# A nanobody against a Bacteroidota core-binding domain

The surface this nanobody covers is a helix and a nearby loop of a core-binding (CB) domain-containing protein from Bacteroidota. The helix presents positively charged lysines beside a hydrophobic patch, and the loop offers backbone groups for hydrogen bonding.

Target sequence: MIKNERKYVEWIEKNEGISKHEMASAIKSLKSISILIGEDLSEKNLFNDNCIEIISKKLRGLKNEKSISNYKVVLRHYVNMVENLRATTSANTK

Starting nanobody: EVQLQESGGGLVQAGGSLRLSCAASGSSFPFEYSGWYRQAPGKQREVVAVIFDDGELIYVDSVKGRFTISRDNAKNTVYLQMNSLKPEDTAVYYCNVMLPNPDGEEEWGKGTLVTVSS

Predicted structure:
């Protein structure tokens, strides 16, 4: 399962140059990663660069480096979304 | 309510082939995805192959080129063609489906044993 799926779709369209035609592919890539590692993806386990590396390490037993490199793109976009949500929340407290 | 029935498991010599079938009942629509997982003795269940509603496929690299997942929507059945079988493919194979939203739940079969002897 992909937590914050609607926020992710809005984020990548607005901020990552992903068109509406590409949304389904981006979401399927996240779902594929979740299926491959056997874990939900959320702000709890995908919120910074270290999380991307932890997930990539789990994928290395299952997929080649080219596939993992492609998966890292959608993981990076998710992290960018989480970082923005956290930055926006901090700014609003003042 | 969705129920899954696997068939096609058995004993086969290394290099042989088997075709697993998973018939789904209680649903009239394509699943968000459906697929095959396996669990070898003493190991965690792992994904083998998945097919999405739009036909996109996932394979783990260890089976890519040897296994083929396919689907027959009219029969509500998912298949796994397993060629060039190896002893390390020995496991209980489970089919699963992901129900489309709003349910968002996975349903699992009971499993079918595949044993590959050298």
């Amino acid at each position: 399962m992909i937590k914050n799926e609607r926020k992710y779709v809005e984020w990548i369209e607005k901020n990552e140059g992903i068109s509406k035609h590409e949304m389904a592919s981006a979401i399927k890539s996240l779902k594929s990663i979740s299926i491959l590692i056997g874990e939900d993806l959320s702000e709890k386990n995908l919120f910074n660069d270290n999380c991307i590396e932890i997930i990539s390490k789990k994928l290395r037993g299952l997929k080649n480096e080219k596939s993992i490199s492609n998966y890292k793109v959608v993981l990076r976009h998710y992290v960018n979304m989480v970082e923005n949500l956290r930055a926006t929340t901090s700014a609003n407290t003042k | 309510e969705v129920q899954l029935q696997e068939s096609g498991g058995g004993l086969v010599q290394a290099g042989g082939s088997l075709r697993l079938s998973c018939a789904a009942s209680g649903s009239s629509f394509p699943f968000e995805y459906s697929g095959w997982y396996r669990q070898a003795p003493g190991k965690q269940r792992e994904v083998v192959a998945v097919i999405f509603d739009d036909g996109e496929l996932i394979y783990v690299d260890s089976v890519k080129g040897r296994f083929t997942i396919s689907r027959d929507n009219a029969k509500n059945t998912v298949y796994l063609q397993m060629n060039s079988l190896k002893p390390e493919d020995t496991a209980v194979y489970y089919c699963n489906v992901m129900l489309p939203n709003p349910d968002g739940e996975e349903e699992w079969g009971k499993g079918t044993l595949v044993t590959v002897s050298s």

Numbering runs sequentially along each chain, not by an antibody scheme, and residues belong to the binder unless marked as the target's. At the start, acidic residues in the binding loops CDR1 and CDR2 pair with target K28 and K31. Y33, V47, V50 and I58 cover the patch around target I35 and L36, while Y59, V60 and D61 meet the target loop from L62 to N64.

All structures and outcomes here are computed predictions, and none has been confirmed by experiment. Each step starts from the best design so far and is compared with it.

## CDR1 and CDR2 along the helix

Q: E32 in CDR1 forms a salt bridge with target K31. What does E32D do?

A: Predicted affinity is essentially unchanged, and E32 stays. The shorter aspartate makes the same salt bridge, so either acid appears able to reach the lysine in this design.

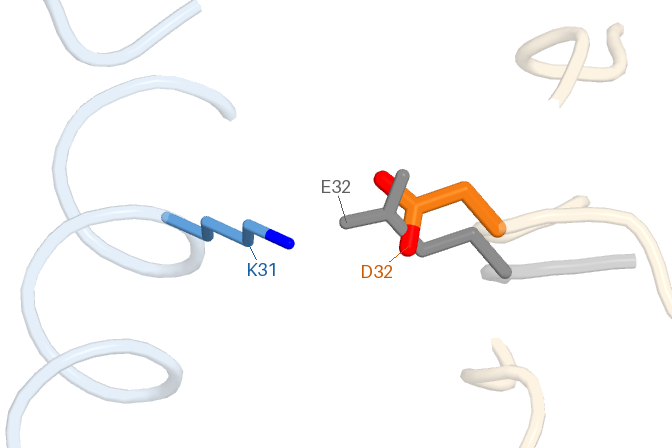
E32D is shown beside target K31, with the old side chain gray, the new one orange and target residues blue. Each close-up shows one of several predicted models, with close polar atoms joined by dashes; the text follows the consensus of the predictions, so the two can differ.

Q: Y33 in CDR1 rests against target I35, and I58 in CDR2 against target S32 and L36. How does Y33P+I58L fare?

A: The variant is far less likely to bind, by the model, and is dropped. Its placement on the target is too uncertain to read contacts from. Proline removes an aromatic ring and constrains the backbone, which could disrupt CDR1, but this step cannot separate the two mutations.

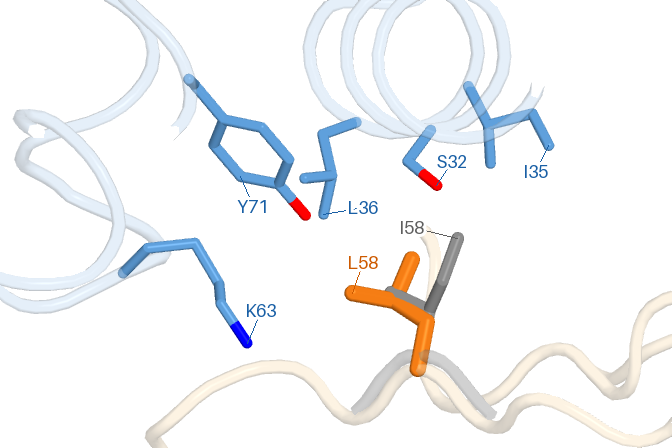
I58L is shown with target S32, I35, L36, K63 and Y71, with the variant laid onto the earlier design's pose.

Q: E56 in CDR2 only grazes target K28. What follows from E56D?

A: Computed binding goes up, and the mutation is kept. D56 forms a salt bridge with target K28. Since the charge is the same, the gain probably comes from geometry, with the shorter side chain holding its carboxylate in a better place for the lysine.

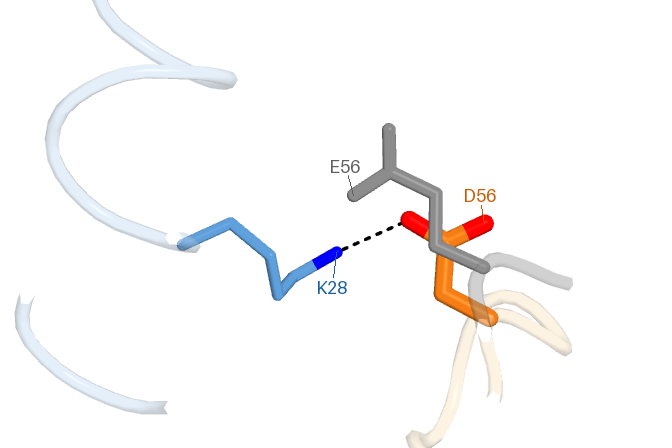
E56D is shown next to target K28.

Q: S34 in CDR1 has no consistent contact with the target, while I58 now lies against target S32, I35 and L36. What is the effect of S34M+I58L?

A: Predicted affinity rises, and both mutations carry forward. L58 meets the same three residues, M34 stays off the interface, and framework V47 regains contact with target I35. Leucine may fit the patch better, though methionine could also help indirectly. The result points to proline as the likelier problem in Y33P+I58L.

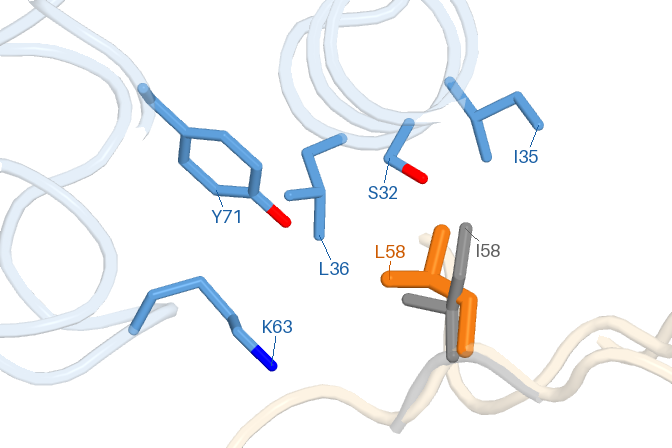
I58L is shown among target S32, I35, L36, K63 and Y71.

Q: F52 in CDR2 lies against target K28 and I35, and P102 in CDR3 brushes target M1. What happens with F52M+P102R?

A: Computed binding goes down sharply, so neither is kept. M52 makes only glancing contact with target S32 and I35, V47 loses target I35, and R102 still just brushes target M1. Losing the flat ring against the helix is a plausible cause, although the arginine may contribute.

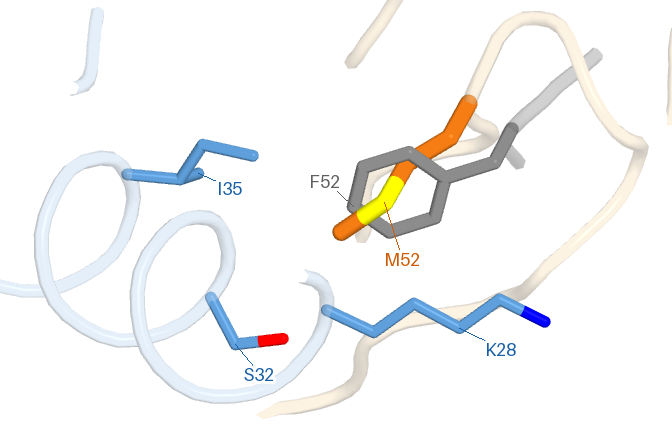
F52M is shown with target K28, S32 and I35.

Q: L58 covers target S32, I35 and L36, and its CDR2 neighbor Y59 makes a backbone hydrogen bond to target K63. How does L58T+Y59W compare?

A: The pair is predicted to diminish binding and is set aside. W59 keeps the backbone bond. T58 hydrogen-bonds to target S32, but both it and F52 lose target I35. Added packing around the target's helix lysines apparently fails to offset the thinner hydrophobic cover, though tryptophan's share is unknown.

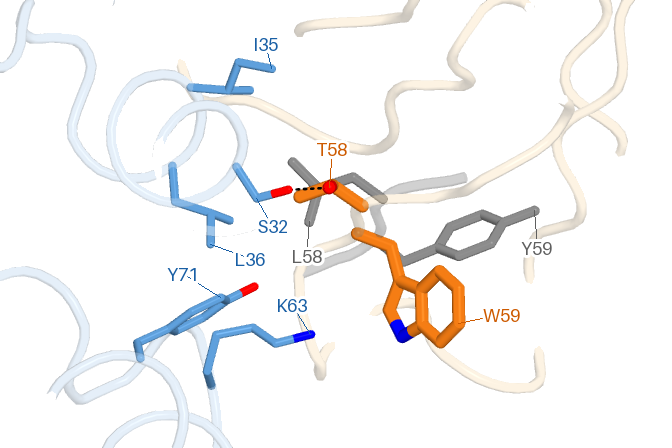
L58T+Y59W is shown with target S32, I35, L36, K63 and Y71.

Q: D54 in CDR2 forms a salt bridge with target K28, as D56 does. What does D54S do?

A: Predicted affinity falls, and D54 stays. Serine has no lasting contact with the target. Because this mutation comes alone, it suggests that the bridge from D54 matters even with another acid beside the same lysine.

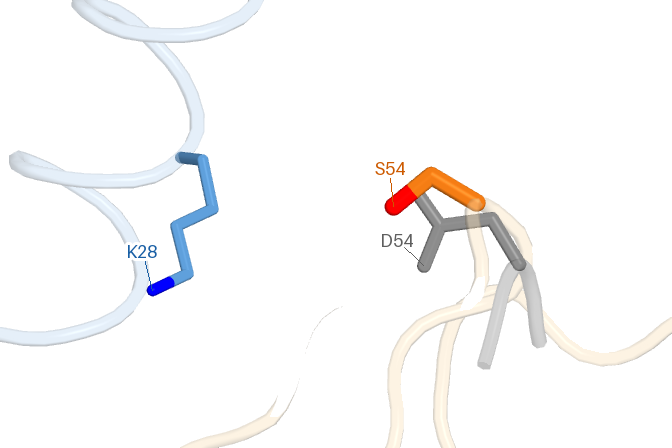
D54S is shown beside target K28.

Q: V50 in CDR2 touches target I35, and P102 lightly meets target M1. What comes of V50I+P102E?

A: Computed binding holds about level, and the pair is not adopted. I50 still touches target I35, and E102 remains at the fringe of target M1. Position 50 seems to have room for an extra methyl group, with no evident benefit.

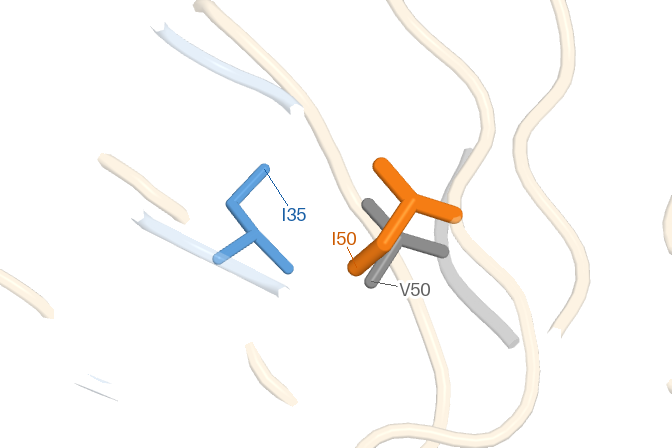
V50I is shown against target I35.

## CDR3, CDR1 and the target's N-terminus

Q: G104 in CDR3 makes only faint contact with target M1. How does G104S fare?

A: The variant is about as likely to bind, by the model, and glycine remains. Serine's contact with target M1 is just as faint, so its hydroxyl apparently finds no useful partner.

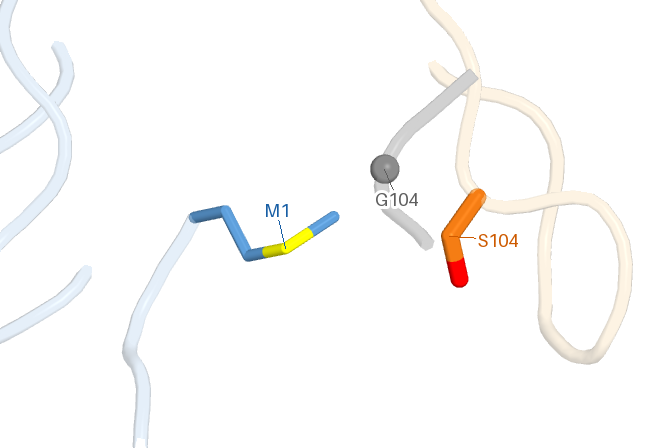
G104S is shown near target M1, with the old binder laid onto the new pose.

Q: Neither M98 nor E105 in CDR3 consistently reaches the target. What is the effect of M98R+E105T?

A: The pair is predicted to boost binding and joins the best design so far. R98 and Y33 both settle against target M1, while T105 stays clear. Arginine's long side chain can pack as well as carry charge, and it may be widening the interface, but removing the acid at 105 could also help.

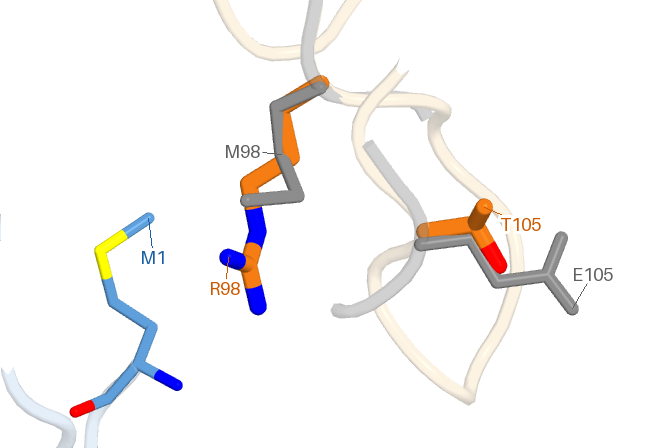
M98R+E105T is shown with target M1.

Q: E32 still pairs with target K31. What does E32D do alongside the altered CDR3?

A: Predicted affinity hardly moves, and E32 is retained. This time the aspartate has no stable target partner, which suggests that the salt bridge from this position contributes little.

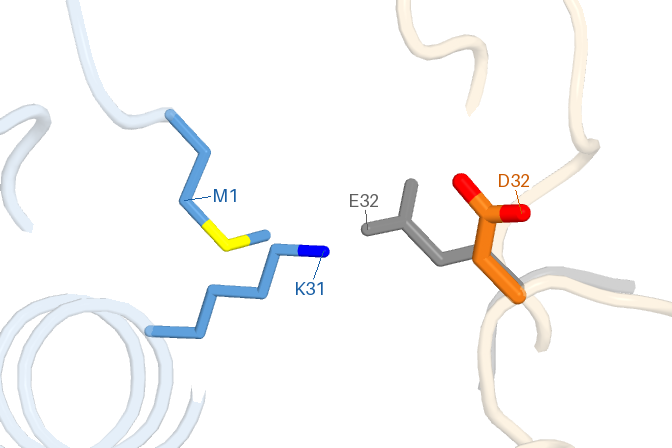
E32D is shown with target M1 and K31.

Q: E32 bridges to target K31, whereas P30 in CDR1 and P100 and E106 in CDR3 have no regular target contact. What follows from P30N+E32D+P100A+E106Q?

A: Computed binding goes up, and all four are kept. D32 lies against target M1, and the other new residues stay off the interface. R98 gains a salt bridge with target D40 and F52 reaches target K31, although binder K64 comes near the like-charged target K63. Replacing two prolines may let the loops settle differently, but no single mutation can take the credit.

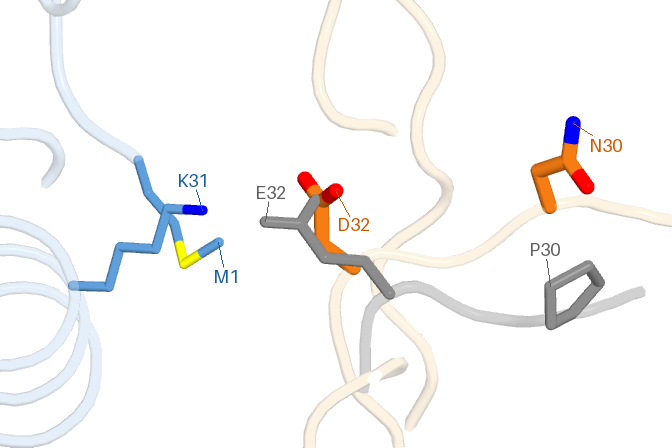
E32D and P30N are shown with target M1 and K31.

## The hydrophobic patch and its rim

Q: D32 touches target M1, V50 meets target I35, L58 covers target S32, I35 and L36, and R98 engages target M1 and D40. What happens with D32N+V50I+L58F+R98N?

A: Predicted affinity falls steeply, and the set is discarded. No reliable arrangement of the complex emerges, so contacts cannot explain the result. V50I seemed tolerated earlier, and crowding by phenylalanine or the loss of arginine's reach and charge are more plausible causes.

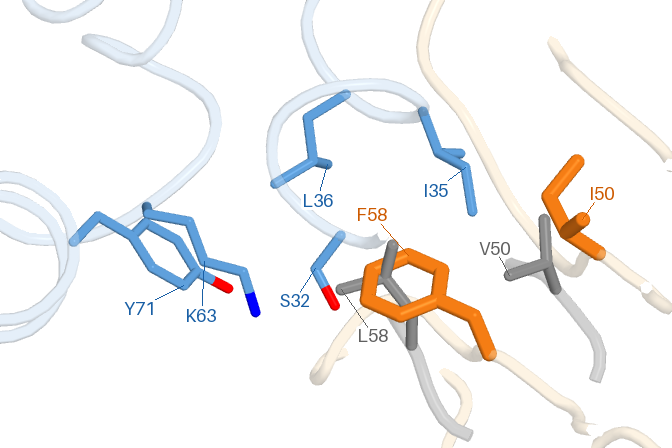
L58F and V50I are shown with target S32, I35, L36, K63 and Y71.

Q: V50 sits against target I35, while R98 touches target M1 and pairs with target D40. How does V50L+R98M compare?

A: It is much less likely to bind, by the model, and is not kept. L50 still meets target I35, but M98 holds neither of arginine's partners. D32 swaps target M1 for a bridge to target K31, Y33 also leaves target M1, and F52 loses target K31. The pattern suggests that R98 supports this whole edge, though a cost from leucine cannot be excluded.

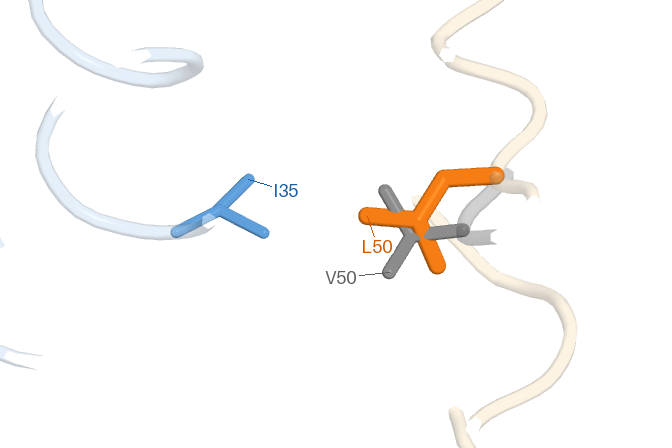
V50L is shown against target I35.

Q: L58 lies across target S32, I35 and L36. What does L58R do?

A: Computed binding goes down a long way, and leucine stays. R58 hydrogen-bonds to target S32 but gives up target I35 and L36. D32 and Y33 also lose target M1, and F52 loses target K28. As with threonine, a polar bond appears to be a poor trade for hydrophobic cover here.

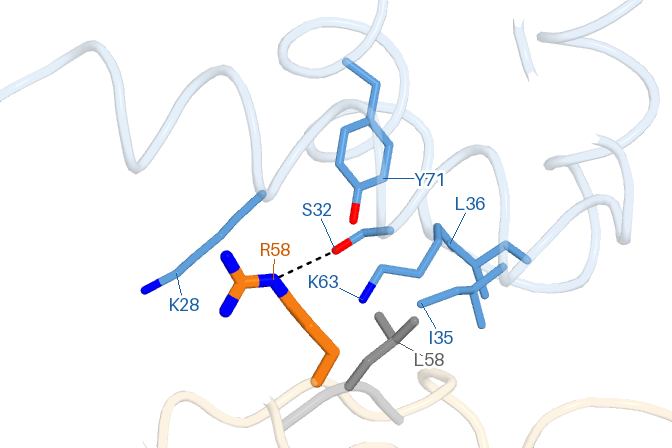
L58R is shown with target K28, S32, I35, L36, K63 and Y71.

Q: L58I returns the starting residue to the same spot over target S32, I35 and L36. How does it fare?

A: The reversal is predicted to diminish binding greatly and is rejected. I58 misses target L36, F52 leaves target K28, and D54 and D56 shift their salt bridges from target K28 to K31. Isoleucine branches closer to the backbone than leucine, which may displace CDR2 along the helix. This step isolates a preference for leucine in the current design.

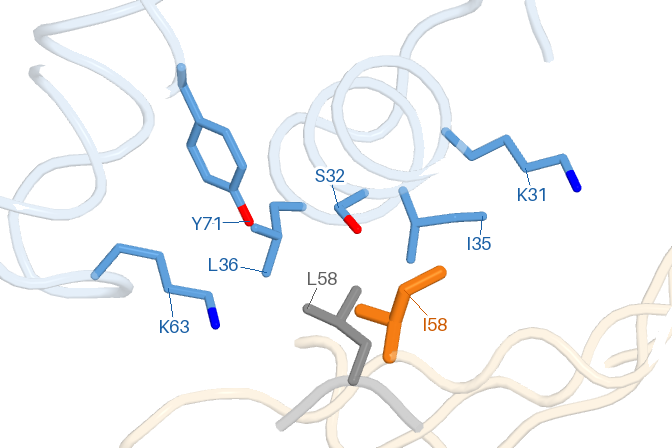
L58I is shown with target K31, S32, I35, L36, K63 and Y71.

Q: F52 spans target K28, K31 and I35, and R98 contacts target M1 and D40. What comes of F52Y+R98P?

A: Predicted affinity falls heavily, and neither mutation is adopted. Y52 keeps target K28 and hydrogen-bonds to target S32, but loses its other partners. L58 slips off target I35, P98 makes no lasting contact, and D32 and Y33 leave target M1. The added hydroxyl may redirect the ring while proline disturbs CDR3, and either could account for the loss.

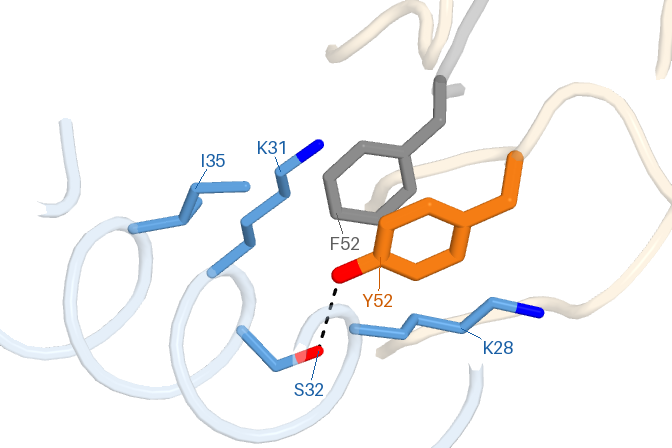
F52Y is shown with target K28, K31, S32 and I35.

Q: D56 pairs with target K28, L58 covers target S32, I35 and L36, R98 engages target M1 and D40, and L99 in CDR3 has no regular partner. What is the effect of D56E+L58I+R98K+L99F?

A: The variant is far less likely to bind, by the model, and the best design so far stands. E56 and I58 preserve their positions' contacts, and F99 stays off the target. K98 only grazes target M1 and lacks the bridge to target D40, while D32 and Y33 lose target M1. Positive charge alone may be insufficient at 98, but L58I was already costly by itself.

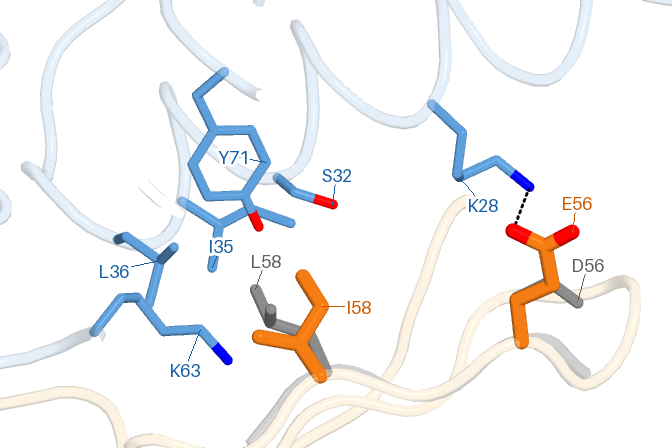
L58I and D56E are shown with target K28, S32, I35, L36, K63 and Y71.

## The whole interface

The best design overall carries P30N+E32D+S34M+E56D+I58L+M98R+P100A+E105T+E106Q. Its predicted affinity is far above that of the starting nanobody, and its interface is modelled with confidence.

Final nanobody: EVQLQESGGGLVQAGGSLRLSCAASGSSFNFDYMGWYRQAPGKQREVVAVIFDDGDLLYVDSVKGRFTISRDNAKNTVYLQMNSLKPEDTAVYYCNVRLANPDGTQEWGKGTLVTVSS

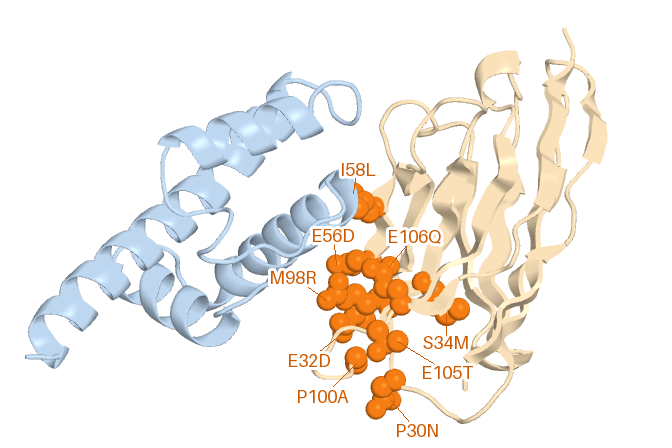
The final complex is shown with the target pale blue, the binder pale orange and the side chains that differ from the start as orange spheres.

The predictions favor a hydrophobic center over target I35 and L36, with leucine at 58 and phenylalanine at 52, supported by Y33, V47 and a compact aliphatic residue at 50. Beside it, they favor aspartates at 54 and 56 paired with target K28. The clearest evidence is for 54, 56 and 58, each tested alone.

At the edge, they favor designs with arginine at 98 reaching target M1 and D40, although that position always changes together with others. Y59, V60 and D61 hold the target loop in both the starting and final models, but their importance is largely untested. Position 32 accepts either acid, and 104 accepts glycine or serine.

The predictions argue against arginine or isoleucine at 58 and against losing the acid at 54. With less certainty, because the mutations come in groups, they also disfavor threonine or phenylalanine at 58, proline at 33, and replacing F52 or R98. Every variant that gains a hydrogen bond to target S32 while giving up packing against target I35 has lower computed binding.